User: What surface does this 92-residue minibinder cover on its target, a DUF4174 domain-containing protein from Fibrisoma?

Target: MRNTRWVLAHSWLWMAGLFLIGTNALAQSQIEKTVKAGKWQKRILVVYTPSDQSADYKQQKEILASETSGLNDRDMLIIDALENQLSIADKTYLRDDLNVKSSNFAVVLIGKDGGVKIRQTKPLPTKSLFATIDGMSMRQQEMREKKRKQ

Starting binder: MEEEEREELFEEILQMARNLYAFIKFIMKDGDSSEPKLKEKFVRLFNDISKEVNAVIAFFFAGKLSAVSLSALKKLLRKIEKLDKLMSKKYS

This is the structural model for those sequences.
Amino acid sequence: MRNTRWVLAHSWLWMAGLFLIGTNALAQSQIEKTVKAGKWQKRILVVYTPSDQSADYKQQKEILASETSGLNDRDMLIIDALENQLSIADKTYLRDDLNVKSSNFAVVLIGKDGGVKIRQTKPLPTKSLFATIDGMSMRQQEMREKKRKQ
Amino acid sequence: MEEEEREELFEEILQMARNLYAFIKFIMKDGDSSEPKLKEKFVRLFNDISKEVNAVIAFFFAGKLSAVSLSALKKLLRKIEKLDKLMSKKYS
């Protein structure tokens, strides 16, 4: 049956059309907007802190800074969510959708499928982060494809 | 306002369709798929959606987005969300 032929050849016209659409939904959470825009393309790590002086926050930032190449290889996008910089919509999104309590440091990993994969209140080592990501089906295909191009 | 809601629905439709297209391209690269019939189903469902999205884009470029009913946009968005959910059950 020829239905499996690649009929996406005309999809290019839509991609061109998509660049013309801007959005300025100012009441919407910027964190939520970023998460939705990245679905199927980015893995997102939301790093929430009640204070930029939090030892856990500083430790998490140091951990991530030491592994920039590994984060980029896994299509990671890091969102720093500092309580005093969050809109009310951002705080609502964090509480209601990501189950983040406002009194505690938290880190949340959202997969390319939009699902929450990790949520914890202590700094996340990159060993644990990468182990979780490398077990995902899309990541395993990505690694196969990267090996084939070597 | 209905016109604002129409624009918001259109923007969401475009964002989700764009993301689904990127994902479809990704899964089509995997020649070793263990579920080729499921991949074929996803491609067929996406192609059907893409025809409807292209029609709405054509109305937008003609300055006629207001001629697309709110009900039609909501129905299209529900189709997109349904495919997105099916894909989320199978890929992580």

Advisor: Its three helices cover a hydrophobic stretch around target L8 and W14, a patch spanning target K36 to Q41, and a helix bearing target M138, Q141 and E145. All structures and shifts in binding here come from computation, not measurement.

User: Does the F26Y+F61M mutant bind less well than the starting design?

Advisor: Yes, far less well, by prediction. Binder F26 rests against target M138, Q141 and E142; tyrosine hydrogen-bonds to the backbone of the latter two but leaves M138. Binder position 61 has no stable contact either way, so the lost hydrophobic packing may be responsible.

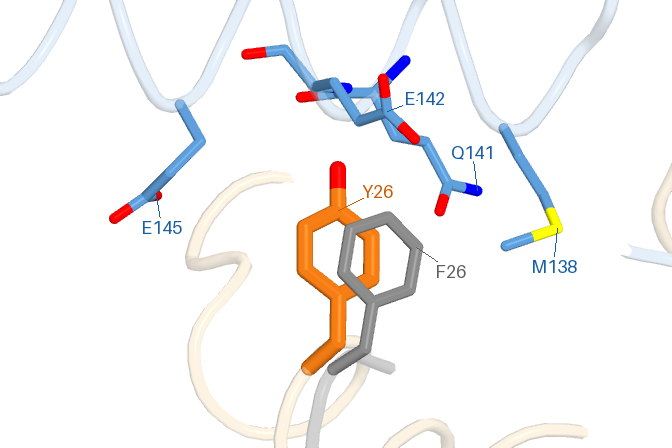
F26Y beside target M138, Q141 and E142, with the old side chain gray, the new one orange and target residues blue. Each close-up shows one of several predicted models, with close polar atoms joined by dashes; the text follows the consensus of the predictions, so the two can differ.

User: Which way does affinity move with F61N+S92T?

Advisor: It is predicted to stay about level. Binder T92 keeps serine's hydrogen bonds to target S137 and M138 and adds contact with M136, while binder N61 only grazes target F19. The binder shifts, and its N19 trades hydrogen-bond partners.

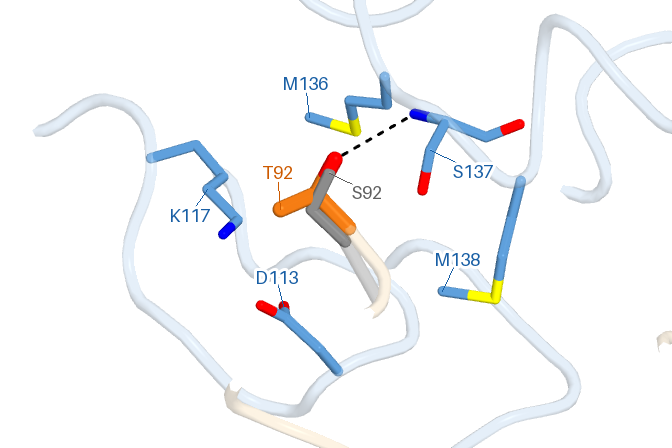
S92T beside target M136, S137 and M138.

User: Does the binder attach better after F26Y+F46L?

Advisor: No, its modelled attachment is far weaker. Binder Y26 only skims the helix that F26 lies against, and L46 keeps target L8 but loses target W14. Two aromatic contacts erode together, so either could matter.

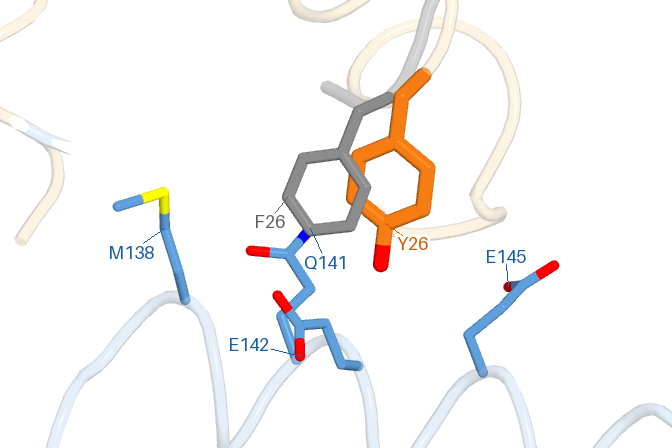
F26Y beside target M138, Q141, E142 and E145.

User: Is D30E+I57V enhancing, neutral or detrimental for affinity?

Advisor: Enhancing, in the predictions, and it becomes the running best. Binder E30 still lies against target Q141 but lacks aspartate's salt bridge to target R144. The smaller V57 lets go of target W14, while binder F61 gains target L18. These contacts, mostly losses, don't explain the improvement.

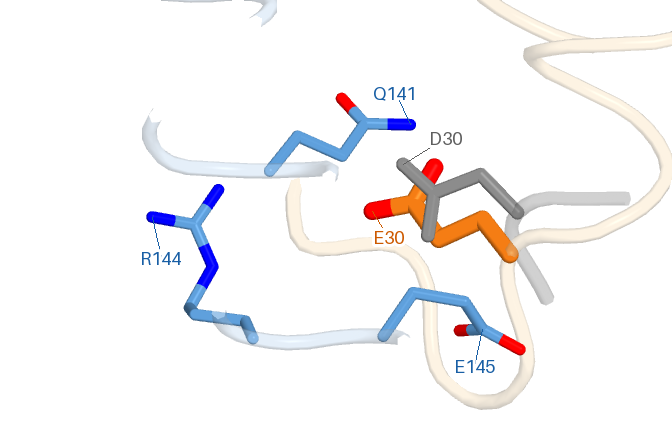
D30E beside target Q141, R144 and E145.

User: Does N19Q+G31R bind less well than the running best?

Advisor: Yes, predicted binding is much weaker. The longer Q19 keeps the hydrogen bond to target K36's backbone but trades target K39 for A37, and the binder shifts. R31, replacing a glycine without stable contacts, brings positive charge against target R148. Repulsion and displacement could both contribute.

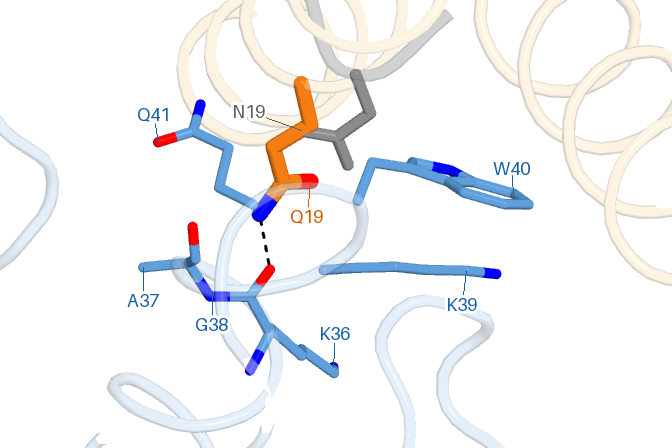
N19Q beside target K36, A37 and K39.

User: Where does affinity go with V57A+F60Y?

Advisor: Sharply downward, as modelled. Binder F60 sits against target L18, whereas the more polar tyrosine only brushes target I21. Position 57 has no stable contact either way, but binder F26 loses target M138. Poorer hydrophobic packing may contribute, although other contacts form.

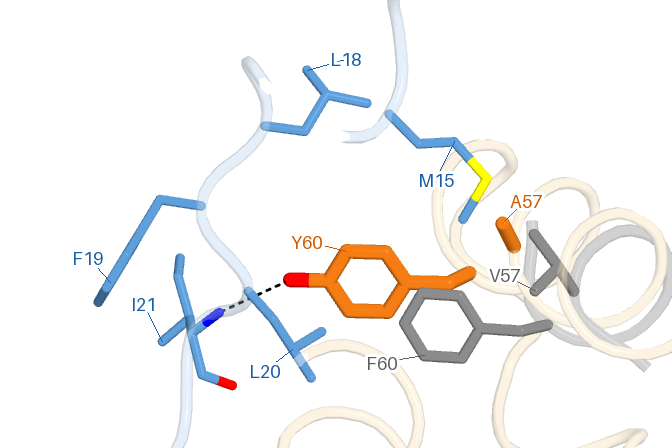
V57A+F60Y beside target M15, L18 and I21.

User: After F26A+G31W, is attachment any better?

Advisor: No, it is expected to be far weaker. Alanine gives up the ring's contacts with target M138 and Q141, and binder W31 scarcely reaches that glutamine, probably too little to compensate. Binder E30 also comes near the like-charged target E145, and binder S92 loses hydrogen bonds to target S137.

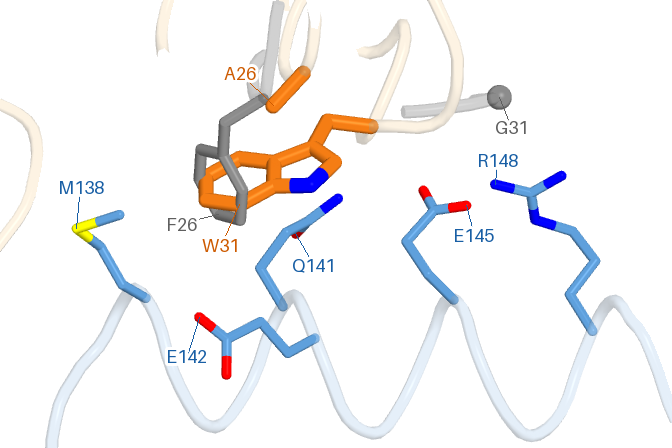
F26A+G31W beside target M138, Q141 and R148.

User: How would you classify the effect of A22M+K29Y?

Advisor: Strongly detrimental to computed affinity. Binder A22 fits against target Q41; methionine hardly touches it and the binder shifts, suggesting too little room. Y29 keeps only lysine's faint contact with target R148, and binder F26 loses target M138.

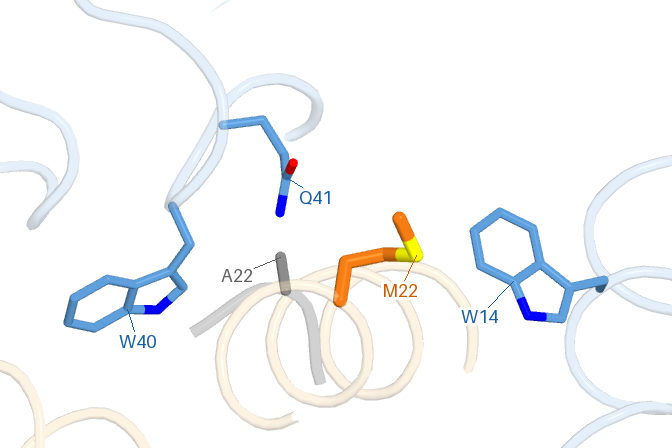
A22M beside target W14, W40 and Q41.

User: Is R18E+Y21Q+F26Y a weaker binder than the running best?

Advisor: Yes, far weaker in the predictions. Binder E18 contacts target W14 and M15 but lacks arginine's hydrogen bond to the M15 backbone. Q21 exchanges target L8 and W12 for V7, S11 and W14, and Y26 loses target M138 and Q141. The binder repositions, and no single change can be blamed.

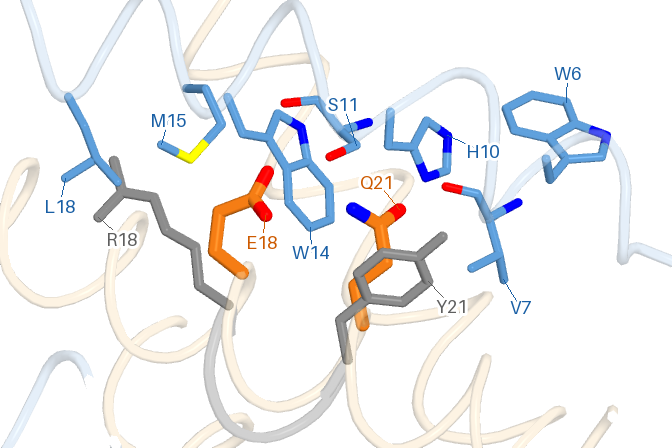
R18E+Y21Q beside target V7, S11, W14 and M15.

User: In which direction does L14I+F46Y move affinity?

Advisor: Neither; computed affinity roughly holds. Binder I14 settles against target A16, where leucine only grazes target M15. Y46 keeps target W12 but loses L8 as the binder shifts, so gains and losses may cancel.

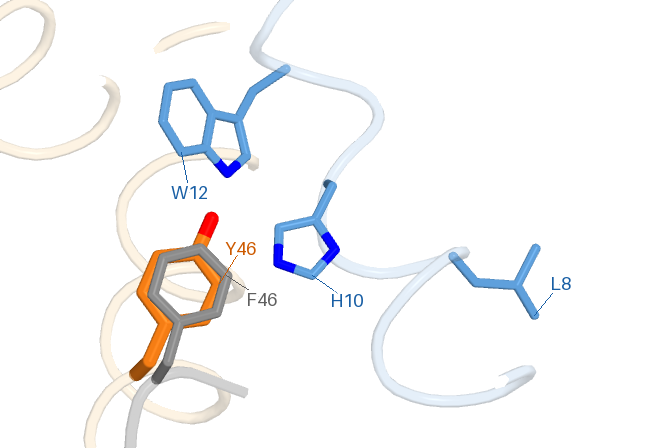
F46Y beside target L8, H10 and W12.

User: Can you say whether L14A+E30Y+S88F attaches better?

Advisor: It is predicted to attach about as before. Binder Y30 extends from target Q141 to E142 and E145, F88 firms up a light contact with target W40 and D113, and position 14 stays marginal. However, the binder shifts and its A22, F46 and F61 each lose a contact, perhaps offsetting the new packing.

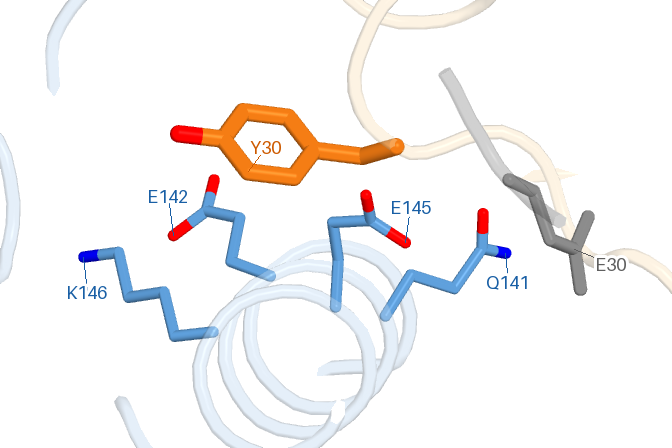
E30Y beside target Q141, E142 and E145.

User: Classify K29R+F61Q+M87A: enhancing, neutral or detrimental?

Advisor: Enhancing, as modelled, so it becomes the running best. Binder K29 merely brushes target E145 and R148, whereas arginine lies against E145 and forms a salt bridge. Q61 gives up target W14 and L18, and A87 retains target W40. Binder F26 and S88 gain hydrogen bonds to target Q141 and D113, respectively. The salt bridge plausibly helps, though no mutant isolates it.

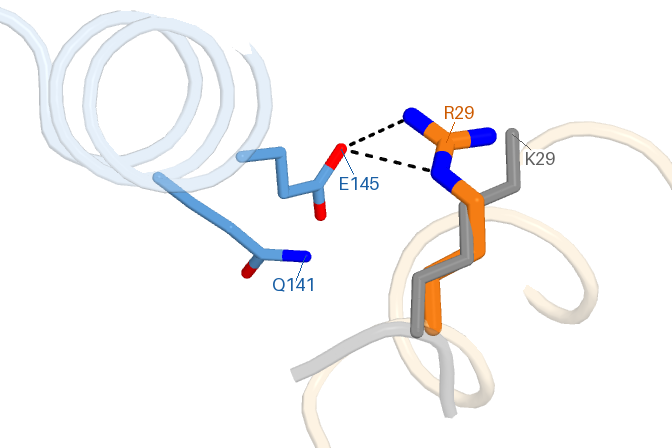
K29R beside target Q141 and E145.

User: Does E3Q+L14V bind less well than that running best?

Advisor: No, about as well, by prediction. Binder position 3 has no stable contact either way, and position 14 swaps a faint touch on target I21 for equally faint ones on W12 and M15.

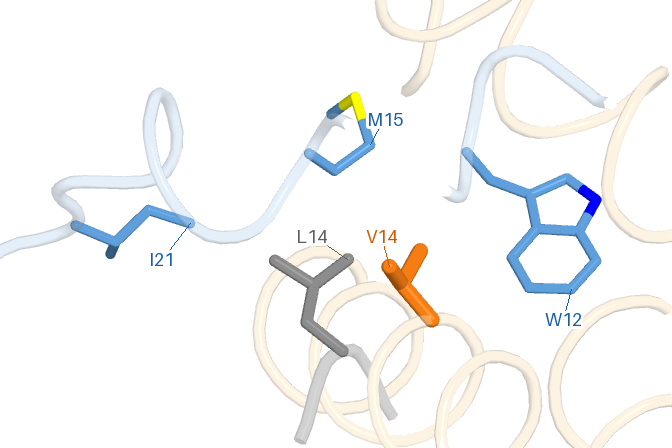
L14V beside target W12, M15 and I21.

User: Does affinity rise or fall with E8V+K90Y?

Advisor: Modelled affinity stays about put. Binder V8 loses glutamate's glancing contact with target N24, and Y90, like lysine, hardly reaches target S137. Both positions seem peripheral.

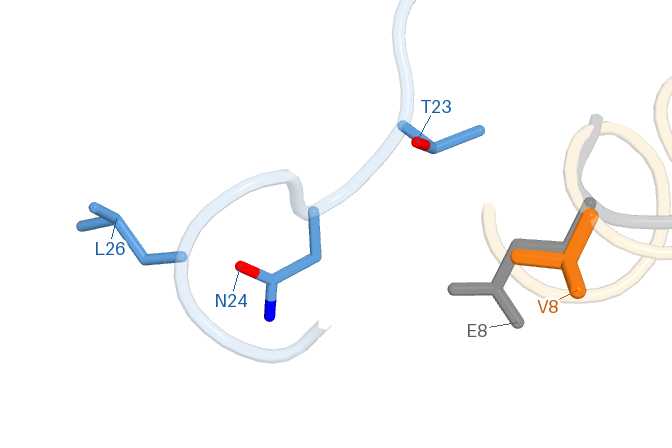
E8V beside target T23, N24 and L26.

User: Does E8V+N54E improve attachment?

Advisor: No, expected attachment is much the same. Binder V8 again lacks a stable contact, and position 54 moves from target W14 to W12, possibly an even trade between tryptophans.

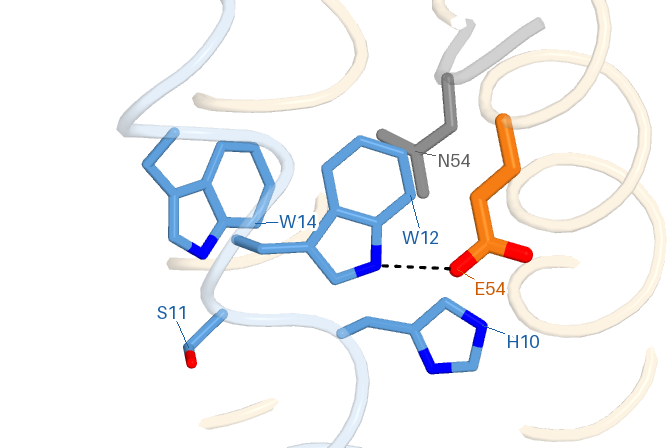
N54E beside target W12 and W14.

User: Is the effect of E12D+Y21F enhancing, neutral or detrimental?

Advisor: Neutral, as computed. The shorter binder D12 loses a slight touch on target K36, while the ring at position 21 moves from target L8 to S11 and M15. Its hydroxyl appears dispensable here.

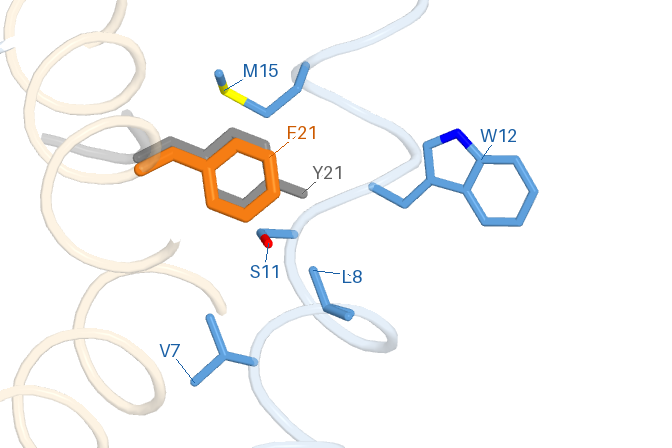
Y21F beside target L8, S11 and M15.

User: Which design is best overall?

Advisor: The one carrying D30E+I57V and K29R+F61Q+M87A. It is predicted to bind better than the start, with a confidently modelled interface.

Final binder: MEEEEREELFEEILQMARNLYAFIKFIMREGDSSEPKLKEKFVRLFNDISKEVNAVVAFFQAGKLSAVSLSALKKLLRKIEKLDKLASKKYS

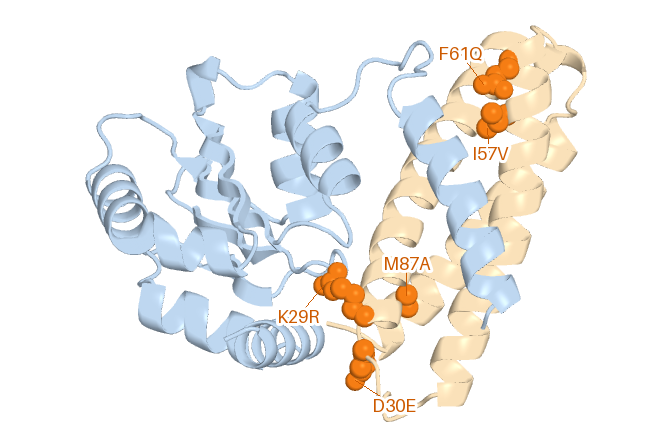
The whole final complex, with the target pale blue, the binder pale orange and side chains that differ from the start as orange spheres.

User: What does this target want from a binder?

Advisor: The predictions favor phenylalanine at binder position 26, against target M138 and Q141. Every mutant with tyrosine or alanine there fares far worse, though each carries other changes. Nearby, they favor binder R29 paired with target E145, and binder E30 against target Q141, both also introduced in combination.

Around target K36 to Q41, the favored design uses binder N19 for a hydrogen bond to the backbone, a small A22, an aromatic F23 against target W40, and an acidic D84 opposite target K39. Binder S92 hydrogen-bonds to target S137 and M138, and threonine seems to serve too. Binder F23 and D84 are never varied, so their roles rest on structure alone. The target's hydrophobic stretch appears to suit a ring at binder position 21 and phenylalanine at 60, while positions 14 and 61 accept several side chains.

The predictions argue tentatively against bulk at binder position 22, a longer amide at 19, and large or positive side chains at 31, near target R148. Extra contacts alone need not improve predicted binding, since others can be lost as the binder shifts.